Editing a nanobody against a Bacteroidota response regulator

The target was a response regulator from a Bacteroidota bacterium, possibly a single domain of the full protein.

Target sequence: MKIMIVDDNAGMREMIRDIACRTSDEVVECSDGGTAVTEFGRFRPDTVLMDIEMKGMDGFTAAGHITNIDPAARIIFVTSHNTSAFRTKAKLLHVTGFVCKDRLSDLLTLLERTPSSTPSSEEERS

Starting nanobody: QVQLQESGGGLVQAGGSLRLSCAASGSTSSNNIMGWYRQAPGKEREFVAAIISEDTTVYADSVKGRFTISRDNAKNTVYLQMNSLKPEDTAVYYCAVFDLGKYSFRYWGQGTQVTVSS

The two are predicted to dock like this:
């Protein structure tokens, strides 16, 4: 899968990559919304993991621009702030999902990546 | 203000086992992520394993099936059980805590050396 991770905190980007991405994934990291919009057109990711609160262009504005480029873009917000205002705005943008950073296991569910507590090897399921 | 202390490293022959411990002290949010990274000489620090919730663990592909991460919340301690050790597992192992408060902070331990001889 081609994944774009957008967050202005380098430690957070690395942790999201370590947790949510497989070795077989092609991953691009962006530190701001403007770069994310530019890289979206070039990289054409299958999924964008987007922080909301960033300096310069915020995640809502970046998501709006990305959706204008590709109305079928899959955008999952990954944010520290779980307010009703943010959830409402995300719904109006018709993004694929909204995940709080304190529940990153929900991101695994949205990416259809089963946690290792129940190993799902197709070779082990006859 | 999180302080991390690793223990349990050492020298072991290939095929052997070690159990690393990391005790966290100081103020943390109730929603932190605890894990392990390692760094071999001349290489970048790499992810090993993390506990991201009570029932959710994540492993690097290179250690799946050999390493098991666990957590004792009463002791605020994370463990890494390392089985079937290989020479390529030789590294300094670092405990990491990601504090998910208002400003996300990642804290590192001082590291513990694991050396696997052939």
């Amino acid at each position: 899968m081609k994944i774009m991770i957008v967050d202005d905190n380098a430690g957070m980007r690395e942790m999201i990559r370590d947790i949510a991405c497989r070795t077989s994934d092609e991953v691009v990291e962006c530190s701001d919304g403007g770069t994310a919009v530019t890289e979206f057109g070039r990289f054409r990711p299958d999924t964008v993991l987007m922080d909301i609160e960033m300096k310069g262009m915020d995640g809502f504005t970046a998501a709006g621009h990305i959706t204008n480029i590709d109305p079928a873009a899959r955008i999952i917000f990954v944010t520290s702030h779980n307010t009703s205002a943010f959830r409402t705005k995300a719904k109006l943008l018709h993004v694929t999902g909204f995940v709080c950073k304190d529940r990153l296991s929900d991101l695994l569910t949205l990416l259809e990546r089963t946690p290792s507590s129940t190993p799902s090897s197709e070779e082990e399921r006859s | 203000q999180v302080q991390l202390q690793e223990s349990g490293g050492g020298l072991v022959q290939a095929g052997g086992s070690l159990r690393l411990s990391c005790a966290a002290s100081g103020s943390t949010s109730s929603n932190n992520i605890m894990g392990w990274y390692r760094q071999a000489p001349g290489k970048e620090r790499e992810f090993v394993a993390a506990i991201i919730s009570e029932d959710t663990t994540v492993y690097a592909d290179s250690v799946k099936g050999r390493f098991t991460i666990s957590r004792d919340n009463a002791k605020n301690t994370v463990y890494l059980q390392m089985n079937s050790l290989k020479p390529e597992d030789t590294a300094v192992y670092y405990c990491a805590v990601f504090d998910l408060g208002k400003y996300s902070f990642r804290y590192w331990g001082q590291g513990t050396q694991v050396t696997v001889s052939s």

The site took in a helical stretch bearing Gly11, Met12, Glu14, Met15, Asp18 and Ile19, the loop residues Lys101 and Asp102, and the helix beginning with Leu104 and Ser105. Residues were numbered sequentially along each chain, without an antibody numbering scheme. All structures and all gains or losses in binding were computed, and none was checked by experiment. Each step was compared with the incumbent, the best design up to that point.

Step 1 made Arg106→Phe in the binder's CDR3, and predicted binding was far weaker. The arginine had formed a salt bridge with target Glu14, which a neutral ring cannot do. The variant had no reliable docked position, suggesting that the starting design depended on that charge pair.

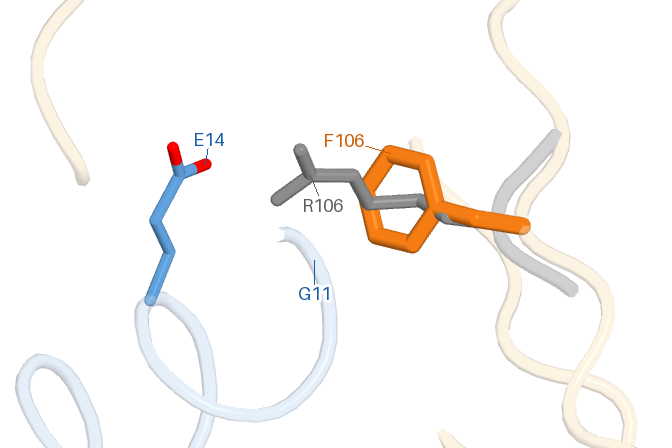
Arg106→Phe overlaid on the earlier pose near target Gly11 and Glu14, with the old side chain gray, the new one orange and target residues blue. Here and below, any dashes link polar atoms that lie close in one sampled model; a bond that most other predictions lack is treated as absent in the text.

Step 2 combined Leu100→Phe and Arg106→Tyr in CDR3, a pair predicted to be very harmful. Leu100 had rested against target Lys101 and Asp102. The edits added bulk there and removed the charge facing Glu14, and the binder could not be placed with confidence. Either might have been responsible.

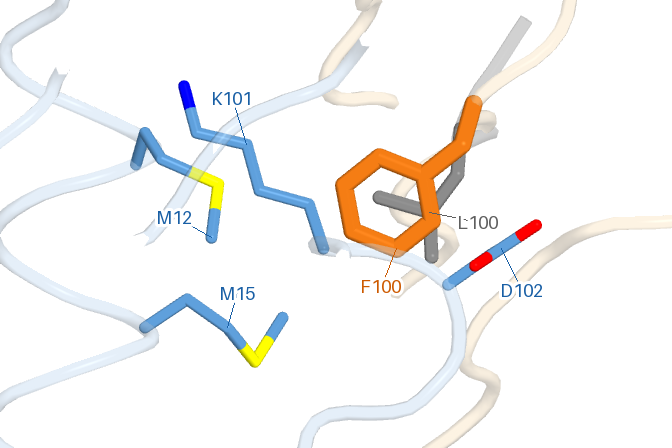
Leu100→Phe with target Met12, Met15, Lys101 and Asp102.

With Ile52→Tyr in CDR2 and Phe98→Tyr in CDR3, step 3 was much less likely to bind, by the model. Ile52 had touched target Ile19 and Leu104, while Phe98 had lain across Gly11, Met12 and Met15. No dependable pose emerged. Both edits brought a hydroxyl to a nonpolar surface, where burial without a hydrogen-bond partner is costly, but their effects could not be separated.

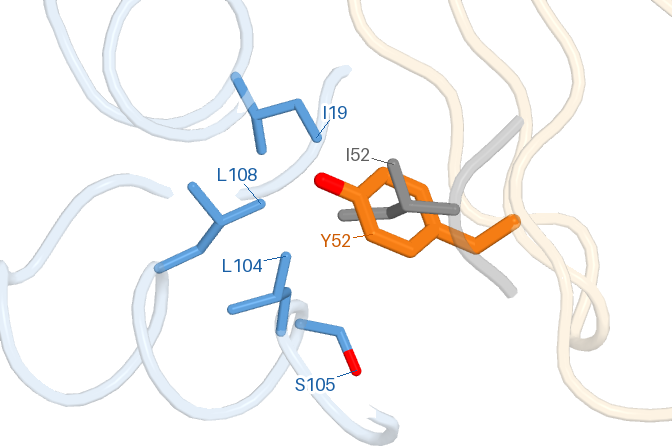
Ile52→Tyr overlaid on the earlier pose, with target Ile19, Leu104, Ser105 and Leu108.

Step 4, Thr56→Trp in CDR2, gave much lower predicted affinity. The small threonine had sat against target Ser105 and Pro115. With tryptophan the docking became uncertain, perhaps because the large indole did not fit that space.

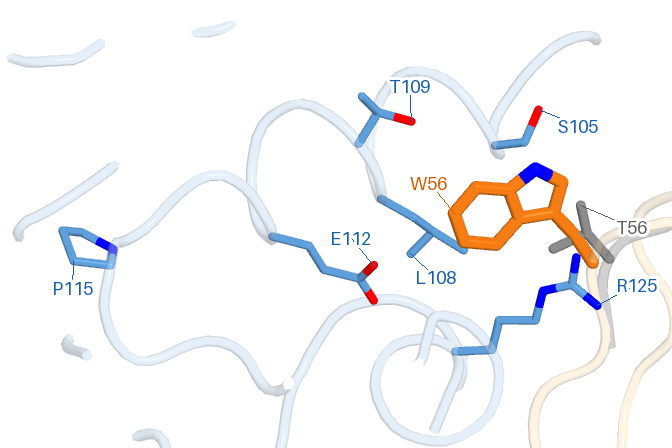
Thr56→Trp with target Ser105, Leu108, Glu112 and Pro115 among the surrounding residues.

The CDR2 edits of step 5, Asp55→Phe and Thr56→Lys, were expected to hurt badly. Asp55 had made no lasting contact with the target, whereas lysine put a long, charged chain where threonine had met target Ser105 and Pro115. The complex was left unresolved. Position 56 may have favored a compact residue, though changing Asp55 could also have disturbed the loop.

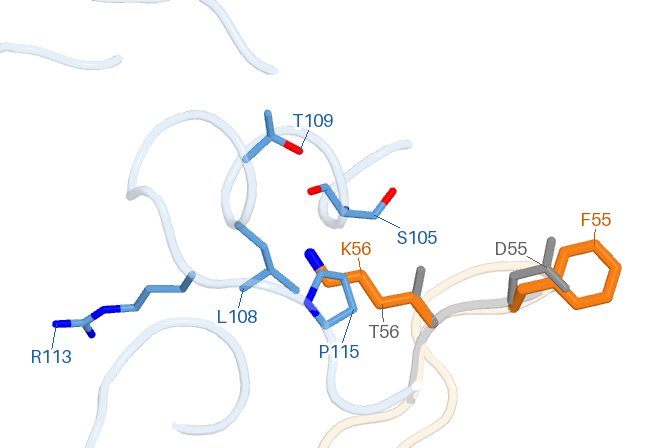
Thr56→Lys and Asp55→Phe overlaid on the earlier pose, with target Ser105, Leu108, Arg113 and Pro115.

Step 6 tried Phe98→Leu alone, and predicted binding was weaker. Leucine kept the hydrophobic character but gave up the broad ring that had covered target Gly11, Met12 and Met15, and no trustworthy pose was found. Glycine leaves a helix surface open to a flat group, and methionines pack well against aromatics, so shape probably mattered as well as greasiness.

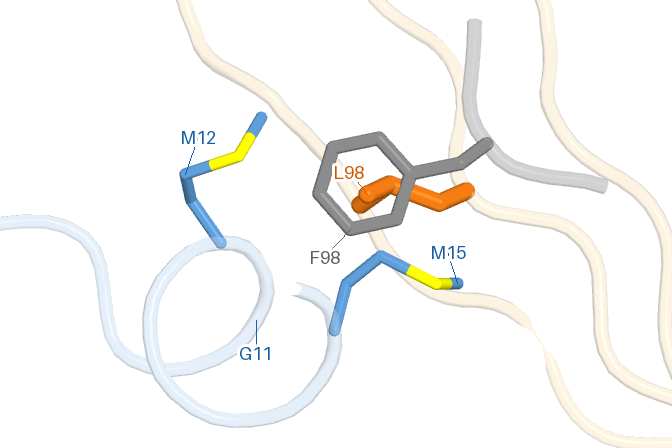
Phe98→Leu with target Gly11, Met12 and Met15.

In step 7, Val58→Thr in CDR2 and Phe98→Gln lowered predicted affinity sharply. Val58 had leaned on target Ile19. Threonine swapped one of its methyls for a hydroxyl, while glutamine offered the target's methionines an amide in place of a ring. The binder had no settled position, plausibly because both nonpolar contacts had become polar.

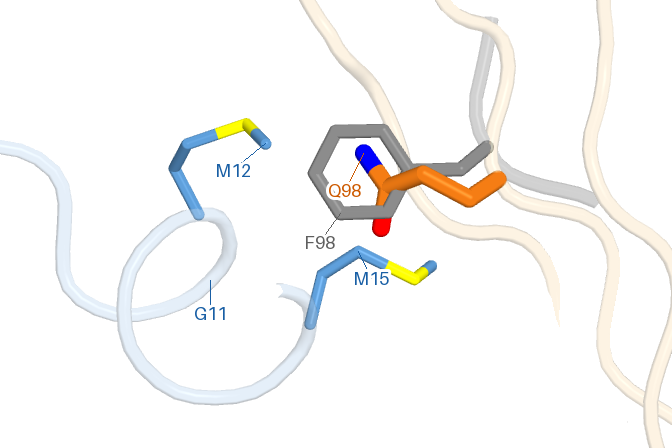
Phe98→Gln with target Gly11, Met12 and Met15.

Ile52→Ser, the only edit in step 8, was predicted to be very harmful. Serine is short and polar, and was unlikely to span target Ile19 and Leu104 as isoleucine had. No reliable complex formed in the model, which pointed to this hydrophobic contact as an anchor.

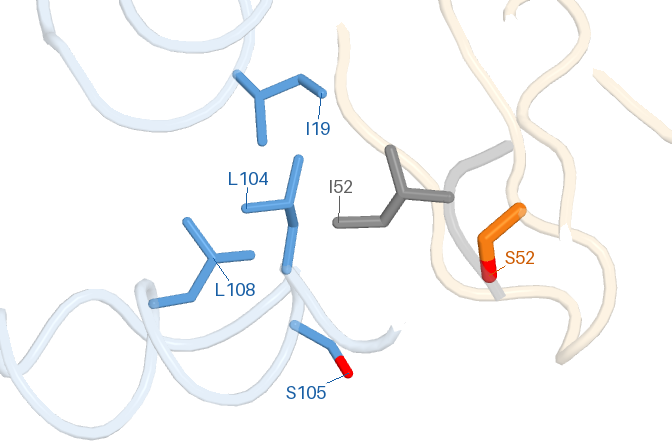
Ile52→Ser overlaid on the earlier pose, with target Ile19, Leu104, Ser105 and Leu108.

Step 9 shortened the binder's side chain with Val58→Ala, and the design was less likely to bind, by the model. Alanine still touched target Ile19, but a lone methyl presumably buried less of it than valine had. The starting design remained the incumbent.

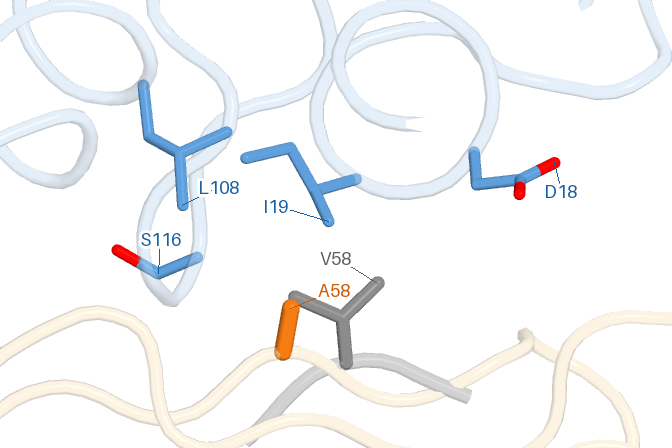
Val58→Ala with target Asp18, Ile19, Leu108 and Ser116.

Step 10 joined Asn31→Arg in CDR1 with Val58→Leu, and predicted binding was much weaker. Asn31 had lain against target Asp102, which an arginine could in principle pair with, while leucine added length beside Ile19. With no credible pose, there was no evidence of a salt bridge and no way to assign the loss to one edit.

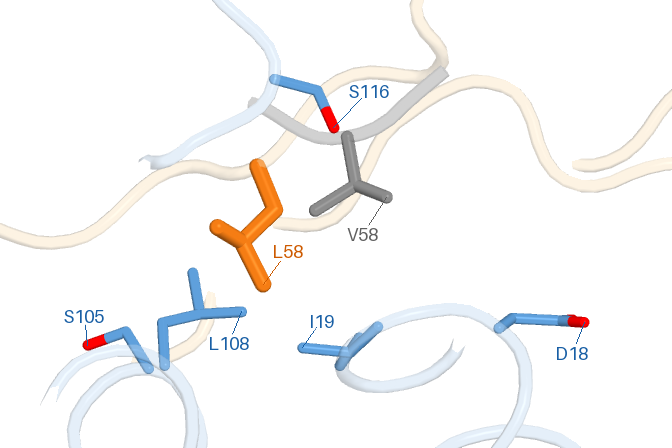
Val58→Leu with target Asp18, Ile19, Ser105 and Leu108.

Step 11 introduced Ser53→Asp in CDR2 and Ser104→Tyr in CDR3, and predicted affinity was higher. Binder Ser53 had only grazed target Ser105. The aspartate lay against target Arg103 and Ser105 and hydrogen-bonded to the backbone of Leu104 and Ser105 and to the Ser105 side chain. A carboxylate suits the start of a helix, where backbone NH groups lack partners. Binder Ser104 had hardly reached target Asn9, Met12 and Ser80, whereas the larger tyrosine settled against Asn9, Met12 and Lys101.

Elsewhere, binder Ile52 gained contact with target Leu108 and Arg106 gained a salt bridge to Asp18, while Leu100 lost touch with Asp102. Both edits turned marginal contacts into substantial ones, so either or both may have helped. Both were carried forward in the new incumbent.

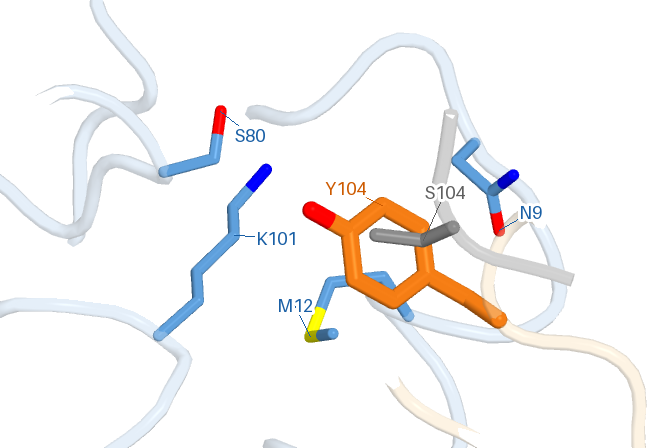
Ser104→Tyr with target Asn9, Met12, Ser80 and Lys101.

Step 12, Thr57→Asp in CDR2 with Phe98→Ile, was expected to hurt considerably. Position 57 went from no steady contact to just brushing target Pro115. Isoleucine at 98 kept target Met15 but lost Gly11 and Met12. Binder Tyr104 gained a hydrogen bond to target Ser80, and Ile52 lost Leu108. The reduced coverage at 98 echoed step 6, although the added charge may have contributed.

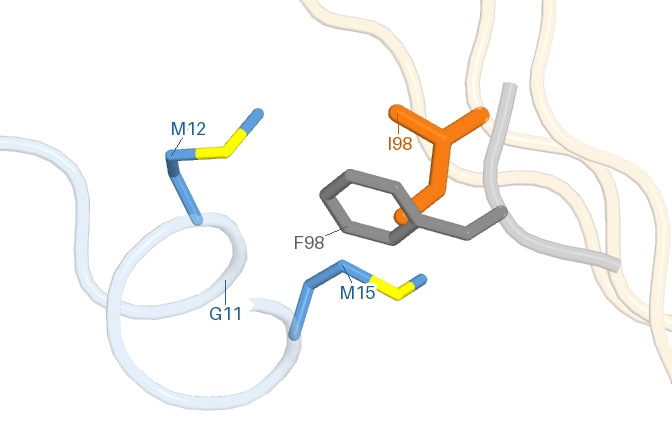
Phe98→Ile with target Gly11, Met12 and Met15.

For Val58→Ile with Arg106→Gly, in step 13, predicted binding was far weaker. Isoleucine enlarged the side chain facing target Ile19. Glycine removed the salt bridges to Glu14 and Asp18, left nothing to cover that surface, and may have loosened CDR3. The binder could not be docked reliably, and neither edit was isolated.

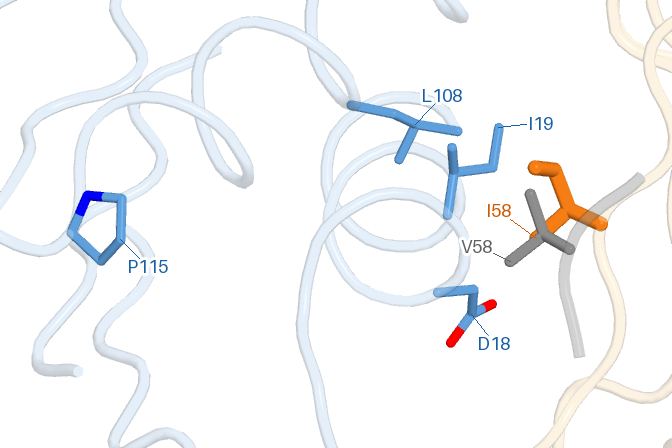
Val58→Ile with target Asp18, Ile19, Leu108 and Pro115.

Step 14 made Ile52→Asn, which left the design much less likely to bind, by the model. In the incumbent, Ile52 nestled among target Ile19, Leu104, Ser105 and Leu108. Asparagine is close in size but polar, and it gave no dependable pose. Taken with the serine result, this suggested that the pocket needed a nonpolar occupant.

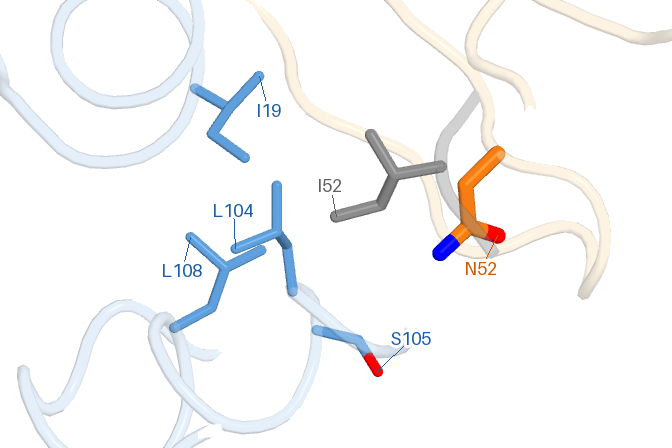
Ile52→Asn overlaid on the earlier pose, with target Ile19, Leu104, Ser105 and Leu108.

Step 15 applied Arg106→Phe to the incumbent, and predicted binding was stronger. The salt bridges to target Glu14 and Asp18 gave way to a ring lying on Gly11, Glu14 and Met15, extending the nonpolar cover provided by binder Phe98. Binder Asn31 also gained a hydrogen bond to the backbone of target Asp102.

The same edit had been very harmful in the step 1 prediction, and the backgrounds differed only by Asp53 and Tyr104. Those residues perhaps held the binder firmly enough that it could trade charge pairing for buried surface. Phe106 was kept in the new incumbent.

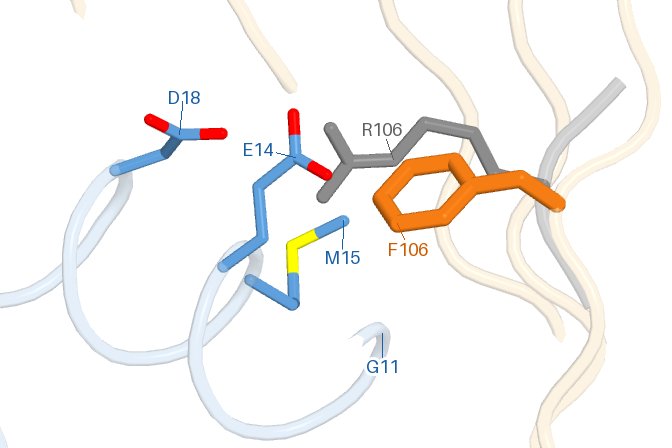
Arg106→Phe with target Gly11, Glu14, Met15 and Asp18.

Step 16 paired Ile52→Leu with Asp55→Gly, and predicted affinity was lower. Leucine retained target Leu104 and Ser105 but lost Ile19 and Leu108. Position 55 stayed out of steady contact. Binder Glu54 gained a hydrogen bond to target Ser105 while Asp53 lost one, and Asn31 no longer rested on Asp102. Isoleucine's branching may have fitted the pocket better, or glycine may have shifted the loop.

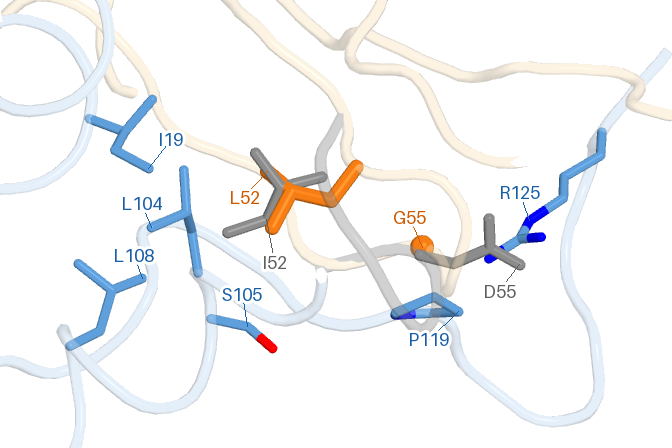
Ile52→Leu and Asp55→Gly with target Ile19, Leu104, Ser105 and Leu108.

Asp53→Gly, in step 17, was predicted to be very harmful. It removed the side chain that had touched target Arg103 and hydrogen-bonded to the backbone and hydroxyl of Ser105, and the pose became uncertain. This single edit supported a real role for Asp53 in the modelled interface, though glycine's flexibility could have added to the loss.

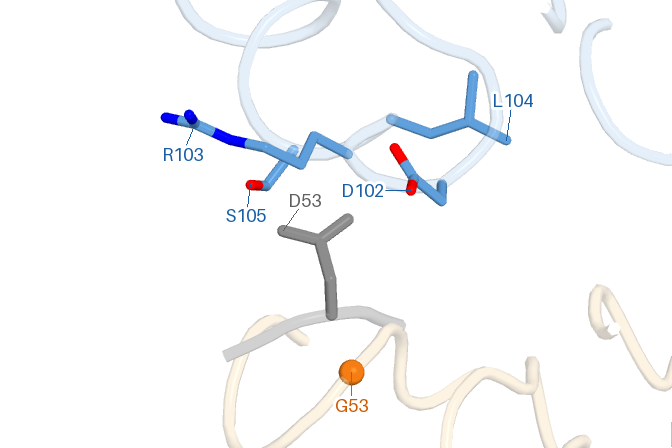
Asp53→Gly overlaid on the earlier pose, with target Asp102, Arg103, Leu104 and Ser105.

Step 18 made Thr56→Val in CDR2 and Phe105→Arg in CDR3, which together were expected to help. Valine, nearly the same shape as threonine, kept the contact with target Ser105. Binder position 105 had no steady target contact before or after. The backbone of binder Tyr104 gained a hydrogen bond to target Asn9, while Asn31 lost its bond to the Asp102 backbone. These contacts did not clearly explain the gain, and both edits were carried forward.

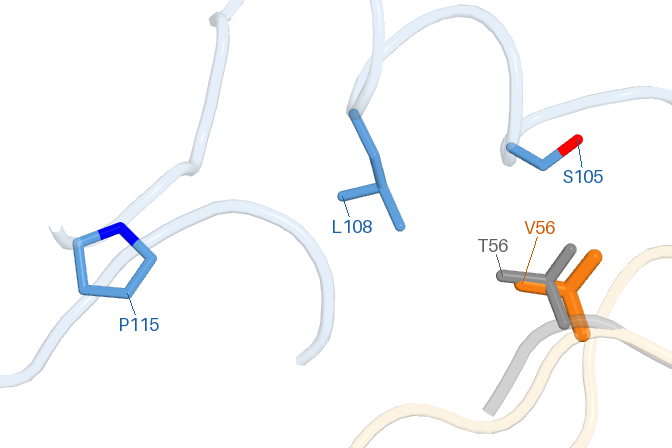
Thr56→Val with target Ser105, Leu108 and Pro115.

The step 18 design was the best overall, carrying Ser53→Asp, Thr56→Val, Ser104→Tyr, Phe105→Arg and Arg106→Phe. Its predicted binding was far stronger than the starting design's, and its interface was modelled with confidence.

Final nanobody: QVQLQESGGGLVQAGGSLRLSCAASGSTSSNNIMGWYRQAPGKEREFVAAIIDEDVTVYADSVKGRFTISRDNAKNTVYLQMNSLKPEDTAVYYCAVFDLGKYYRFYWGQGTQVTVSS

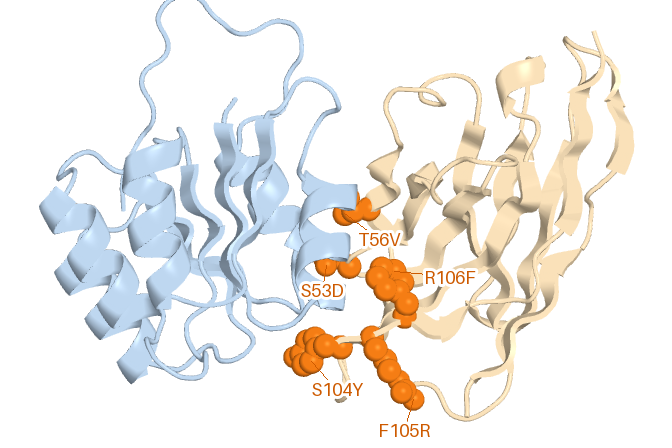
The final complex, with the target pale blue, the binder pale orange and the side chains that differ from the start as orange spheres.

The predictions favored aromatic cover for the target's Gly11, Met12 and Met15 surface, from binder Phe98 and Phe106, with Tyr104 reaching Met12 and Lys101. They favored branched hydrophobic residues around target Ile19, namely Ile52 and Val58, and a compact residue at binder position 56. At the start of the target's Leu104 helix, they favored the hydrogen-bonding carboxylate of Asp53. Unedited binder residues completed the interface: Asn31 against target Asp102, Ile33 against Met15, and, from the framework, Tyr37 and Phe47 at Asp18, Arg45 paired with Glu14, and Asp61 hydrogen-bonded to Thr23.

The predictions argued against polar residues at binder position 52, replacing the ring at 98, trimming 53 or 58, and bulk at 56. At 106 the preference depended on context: phenylalanine was favored over arginine only once Asp53 and Tyr104 were in place.